Mutating a helical minibinder against a PilZ domain-containing protein

The target, a PilZ domain-containing protein from Gammaproteobacteria: MLGYDDKRNFFRMMLNSPCELTVHDDESTRSIPAVCKDISATGMSFEVEEESVEIGTRVDVAIESTSSQIPSLNAKAKVVRCDSSTDSSCIIGVEISEMN

The starting binder, 79 residues long: NNQYAGESKAEKRRRLAKELIGFGMMYIVALQIIGLFEERRGELSPKEEREYQQFIENADMAEEYYLEVEQEIKELEAQ

The site centred on a target loop carrying Phe11, Met13 and Leu15, beside the hydrophobic strand residues Ile39, Leu73, Ile96 and Met99. The binder's first helix lay across both parts and its second covered the loop, while glutamates from both helices paired with target Arg8. All structures and outcomes here were computed, not measured. Each design was made from the current lead, initially the starting binder, and compared with it.

The first design carried E39Y, replacing a first-helix glutamate that only grazed target Thr66. In the presence of E39Y, predicted binding appeared unaffected. The tyrosine found no consistent partner, suggesting that this position lay too far out to matter, and it was not kept.

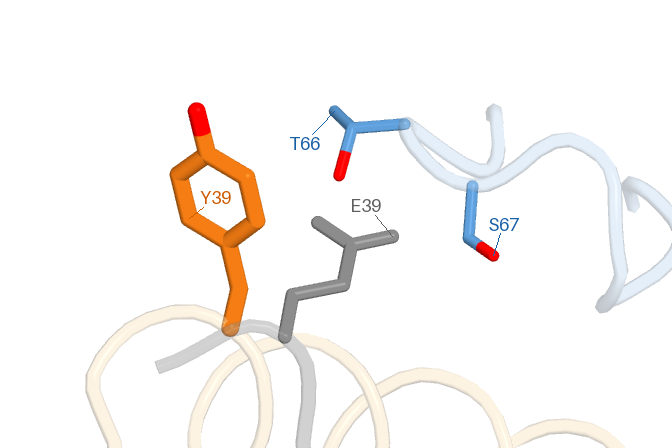
E39Y near target Thr66 and Ser67, with the old side chain in gray, the new one in orange and target residues in blue. Throughout, dashed lines are the polar contacts of just the one model drawn; the text follows the consensus of the predictions, so the two can differ.

Next came A30Y and I33W in the first helix, where Ala30 had rested on target Met13 and Ile33 had brushed Leu15. Introduced into the current lead, they produced a large loss in predicted binding and were dropped. The binder could no longer be placed reliably on the target. Two bulky rings may have crowded the target loop, though neither could be blamed individually.

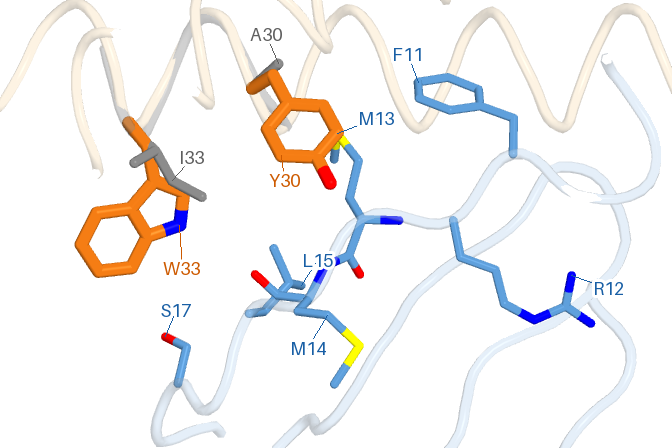
A30Y and I33W laid onto the earlier design's pose, beside target Met13, Leu15 and Ser17.

Y4N changed a tyrosine in the binder's opening loop that hydrogen-bonded to target Asn9. The prediction for Y4N: a probable wash. The asparagine made no lasting contact, so that bond seemed to be worth little, as is common for exposed hydrogen bonds. The binder kept Tyr4.

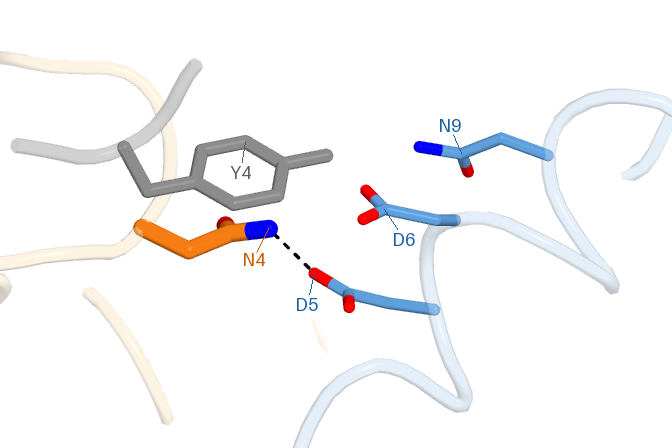
Y4N near target Asp5, Asp6 and Asn9.

I28Y, V29L and I33Q went into the first helix together. Ile28 had no stable partner, Val29 sat against target Met13 and Leu15, and Ile33 just reached Leu15. The computed outcome was a gain in binding, and this design became the current lead. Tyr28 met target Leu73, Leu29 reached Leu15, Ile39, Ile63 and Leu73, and Gln33 hydrogen-bonded to Ser17. The longer leucine plausibly filled the hydrophobic patch better, but the three mutations shared the credit.

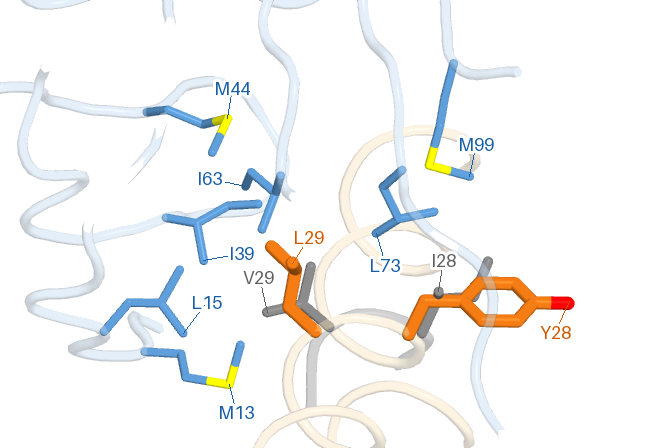
V29L and I28Y with target Leu15, Ile39, Ile63 and Leu73.

The next design combined K18R, G24D and L29V. Lys18 had formed a salt bridge with target Glu95, Gly24 had skimmed Met99, and Leu29 had occupied the hydrophobic patch. There was reason to expect that these made binding neither stronger nor weaker. Arg18 lay against target Glu95 and Asp24 against Met99, while Val29 regained Met13 but fell short of Ile63 and Leu73. Either leucine was not essential or the other mutations offset its loss. The current lead stood.

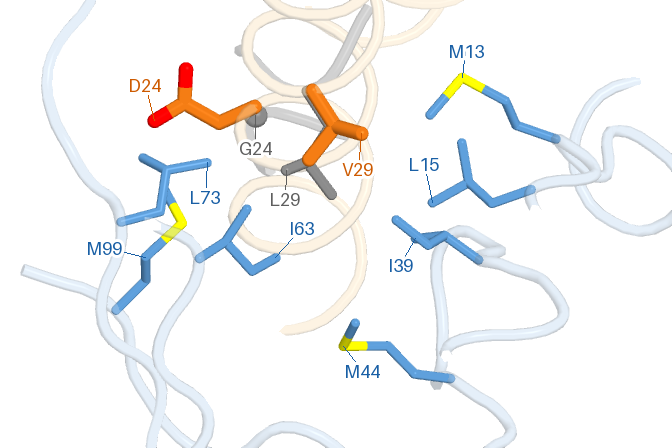
L29V and G24D with target Met13, Leu15, Ile39 and Met99.

Q33W, L36T and M61H spanned both helices. Gln33 had bonded to target Ser17, Leu36 had lightly touched Thr66, and Met61 had leaned on Phe11. For this trio, the model expected binding to hold. Trp33 only grazed target Leu15 and Ser17, Thr36 hydrogen-bonded to Thr66, and His61 stayed on Phe11. One hydrogen bond may have made up for the other. None of the three was kept.

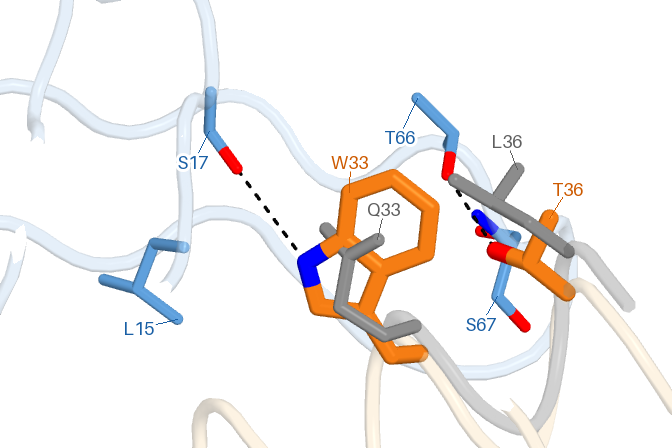
Q33W and L36T near target Leu15, Ser17 and Thr66.

M25A shortened a first-helix methionine nestled among target Ile39, Met44, Ile96 and Met99. With M25A present, modelled binding appeared unaffected, and the current lead stood. Alanine retained only target Met99, so the methionine apparently contributed less than its contacts suggested, perhaps because fixing a long, flexible side chain in place has a cost.

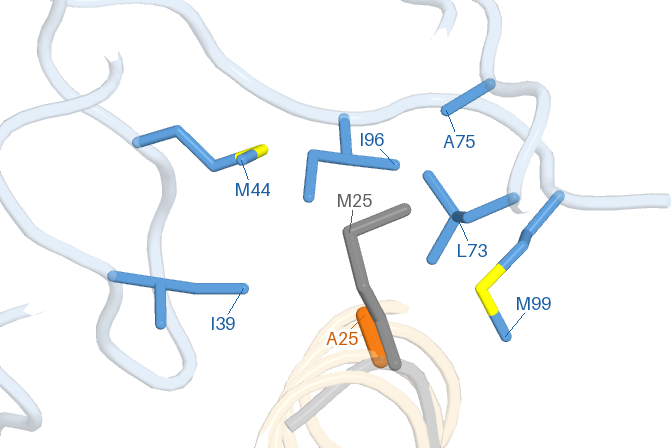
M25A with target Ile39, Met44, Ile96 and Met99.

G24E was then paired with M25A, replacing the glycine near target Met99 along with that same methionine. Introduced into the current lead, the pair produced a gain in predicted binding, and both were carried forward. Ala25 touched target Met99, Glu24 had no steady partner, and binder Tyr28 left target Leu73. Since M25A alone had been neutral, the gain pointed to G24E, at least beside Ala25. The contacts did not explain it, although replacing glycine may have steadied the helix.

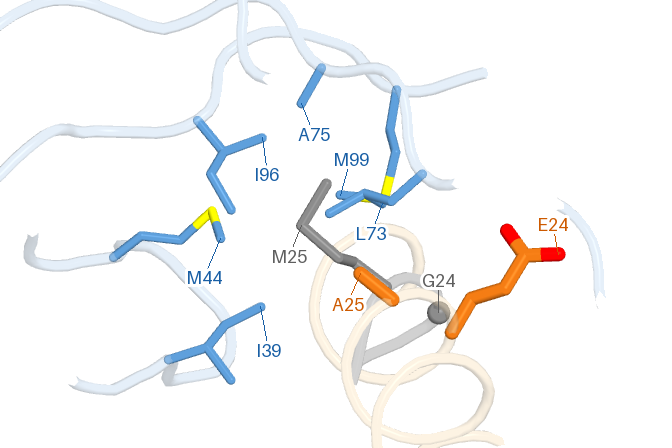
M25A and G24E with target Ile39, Leu73, Ile96 and Met99.

F23Y and N58F altered one residue in each helix. Phe23 had contacted target Arg8, Phe11 and Ala41, and Asn58 had contacted Phe11 and Met13. The prediction for the pair: probable impairment. Both new rings kept those partners, but binder Leu29 lost target Leu15, and binder Glu72 came near the similarly charged target Asp5. The added bulk may have shifted the fit, and both mutations were dropped.

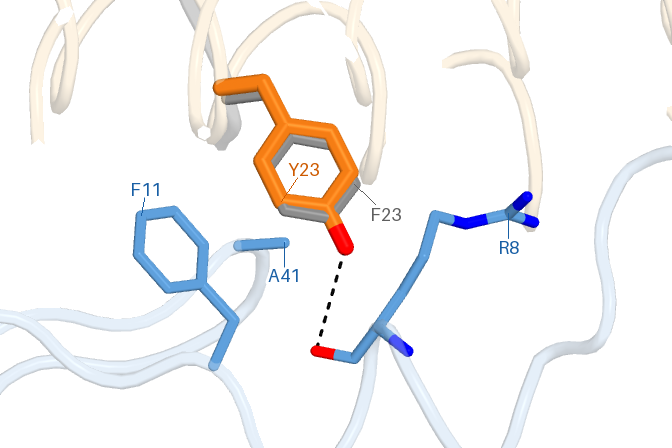
F23Y with target Arg8, Phe11 and Ala41.

Q3L and I21L followed. Gln3, in the binder's opening loop, had brushed target Asp6 and Asn9, while Ile21 had rested on Met99. The computed outcome was no real change in binding. Leu3 scarcely reached target Asn9 and Leu21 stayed on Met99, which seemed to accept either isomer. Neither mutation was retained.

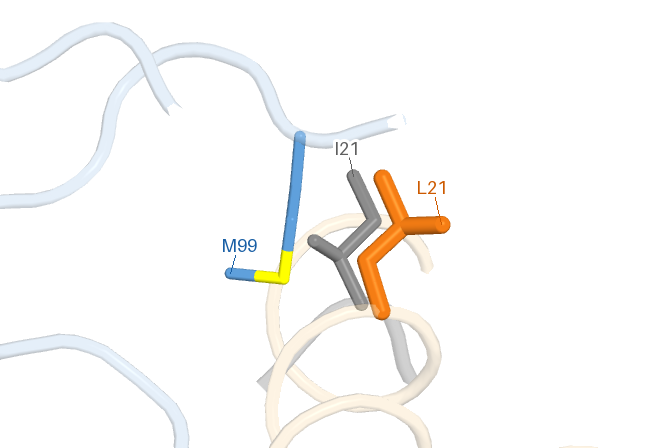
I21L beside target Met99.

L36S and A62N replaced a leucine that by now had no regular partner and a second-helix alanine lying against target Phe11. There was reason to expect that they made binding weaker, so they were discarded. Ser36 stayed free and Asn62 still met target Phe11. Some contacts formed elsewhere, but binder Phe23, Met26 and Leu29 lost target Phe11, Arg12 and Ile39, respectively. A larger, polar residue against the aromatic ring was the likelier cause, though it was not tested alone.

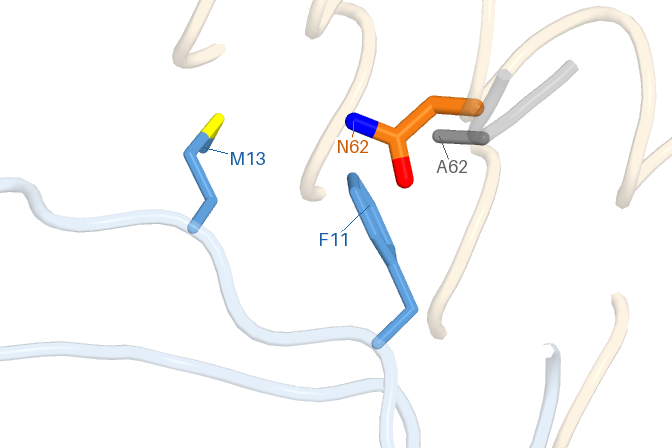
A62N with target Phe11 and Met13.

Another design brought in K12L, G22L and E72W. Lys12 had no stable contact, Gly22 had grazed target Ala41, and Glu72 had paired with Arg8. For these mutations, the model expected binding to hold. Leu22 spread over target Ile39 through Gly43 and reached Ile96, while Leu12 and Trp72 found no partners. The new packing may have been offset by the loss of the salt bridge and of some neighbouring contacts. The current lead was unchanged.

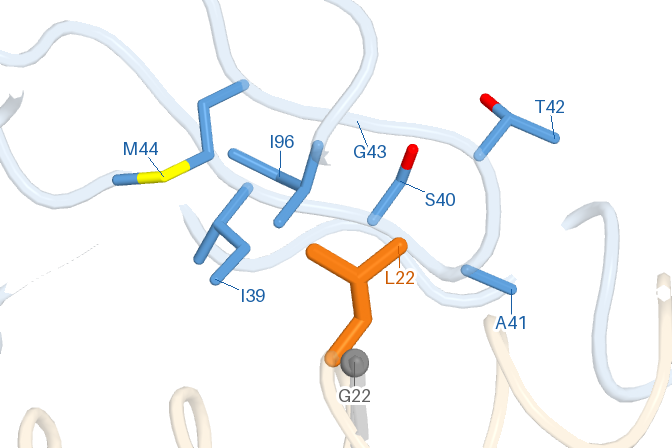
G22L with target Ile39, Ser40, Ala41, Thr42 and Ile96.

E19Y replaced a first-helix glutamate that formed a salt bridge with target Arg8. In its presence, predicted binding appeared unaffected. Tyr19 lay against target Asp6, Asn9 and Thr42 and hydrogen-bonded to Asn9. Either these contacts compensated or the salt bridge had mattered little. The mutation was not kept.

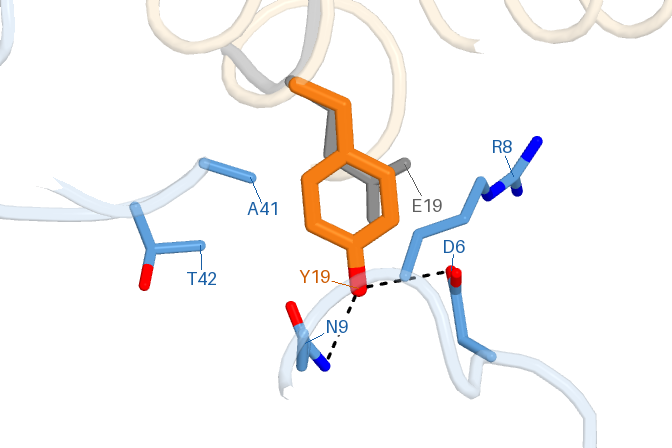
E19Y with target Asp6, Arg8, Asn9 and Thr42.

E19K reversed the charge of that same partner of target Arg8. Introduced into the current lead, it produced no net change in modelled binding. Lys19 hydrogen-bonded to target Asn9 despite sitting near the positive Arg8. Both substitutions thus suggested that this salt bridge was dispensable, perhaps because the second helix also offered glutamates to the arginine. The binder kept Glu19.

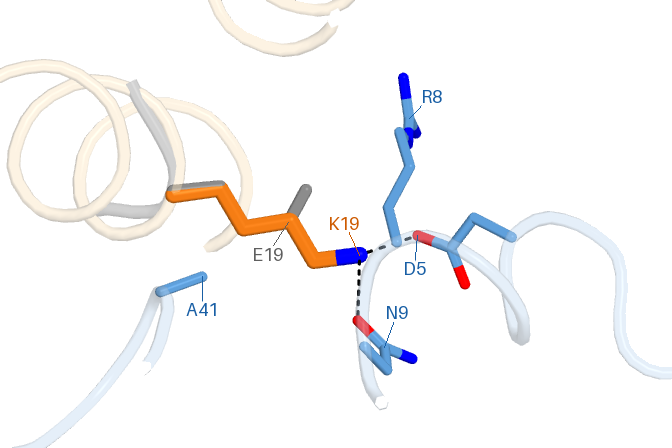
E19K near target Asp5, Arg8 and Asn9.

Y28I restored the starting residue where the tyrosine now lay against target Ile70 and Pro71. The prediction for Y28I: probable improvement, making this the current lead. Ile28 kept target Pro71, binder Gln32 gained a hydrogen bond to that proline's backbone, and binder Glu24 took over target Met99 from Ile21 and Ala25. The smaller side chain may have let the helix settle against this loop. The earlier gain that included I28Y may therefore have come from its companion mutations, although the background had since changed.

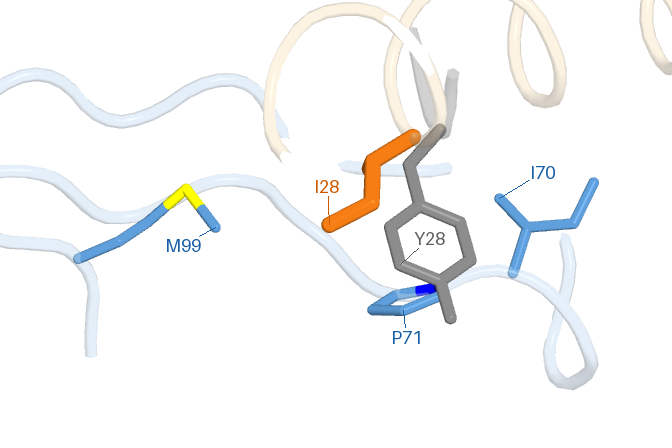
Y28I with target Ile70, Pro71 and Met99.

K18R was tried alone, at the lysine paired with target Glu95. The predicted outcome was no real change in binding. Arginine preserved the salt bridge and added some packing against the same glutamate, so either positive side chain seemed adequate. Lys18 stayed.

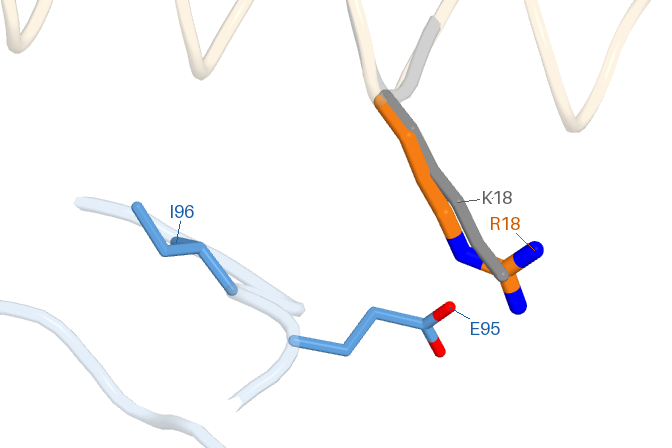
K18R beside target Glu95 and Ile96.

M26F and Q33T changed a methionine surrounded by target Phe11, Arg12, Met13, Ile39 and Ser40, and the glutamine bonded to Ser17. There was reason to expect that the pair made binding weaker, and it was dropped. Phe26 kept the same neighbours, but Thr33 lost the hydrogen bond, and binder Phe23 and Asn58 came away from target Phe11. The rigid ring may have fitted less well than methionine, though its effect could not be separated from that of Q33T.

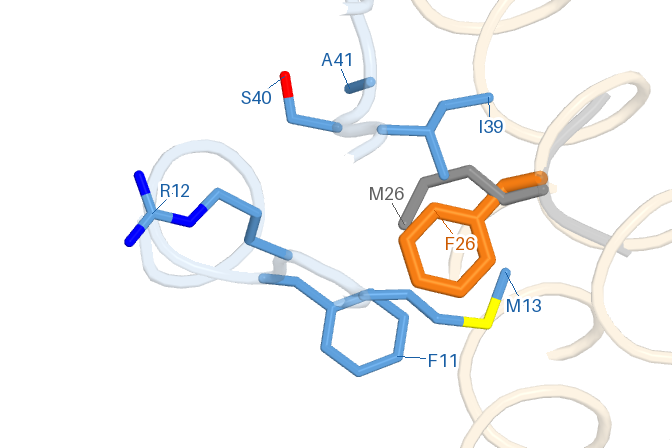
M26F with target Phe11, Arg12, Met13, Ile39 and Ser40.

The best design overall was the one produced by Y28I. It differed from the start by G24E, M25A, V29L and I33Q, and was predicted to bind far better, with a confidently modelled interface.

Its sequence: NNQYAGESKAEKRRRLAKELIGFEAMYILALQQIGLFEERRGELSPKEEREYQQFIENADMAEEYYLEVEQEIKELEAQ

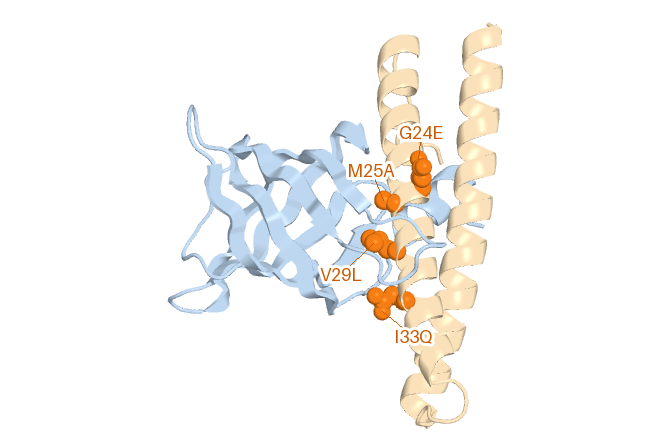
The final complex, with the target in pale blue, the binder in pale orange and side chains that differ from the start as orange spheres.

Taken together, the predictions favored a close, mostly hydrophobic fit around target Phe11, Met13 and Leu15, supplied by binder Phe23, Met26, Leu29, Phe55 and Tyr65, with small alanines at positions 30 and 62. Leucine at binder position 29 extended that packing onto the target's strands, and glutamines at 32 and 33 added hydrogen bonds to the target's Pro71 backbone and Ser17. They also favored glutamate over glycine at binder position 24, alongside alanine at 25, and in that setting isoleucine over tyrosine at 28. Binder glutamates faced target Arg8 and a positive residue faced Glu95, although the charge at binder position 19 appeared negotiable.

What the predictions disfavored was extra bulk against the target's Phe11 and Met13 loop. Every design that fared worse enlarged a residue there, at binder position 23, 26, 30, 58 or 62. Each carried two mutations, so that warning rested on a recurring pattern and not on isolated tests. Changes at the fringe, such as binder positions 3, 4 and 39, made little predicted difference.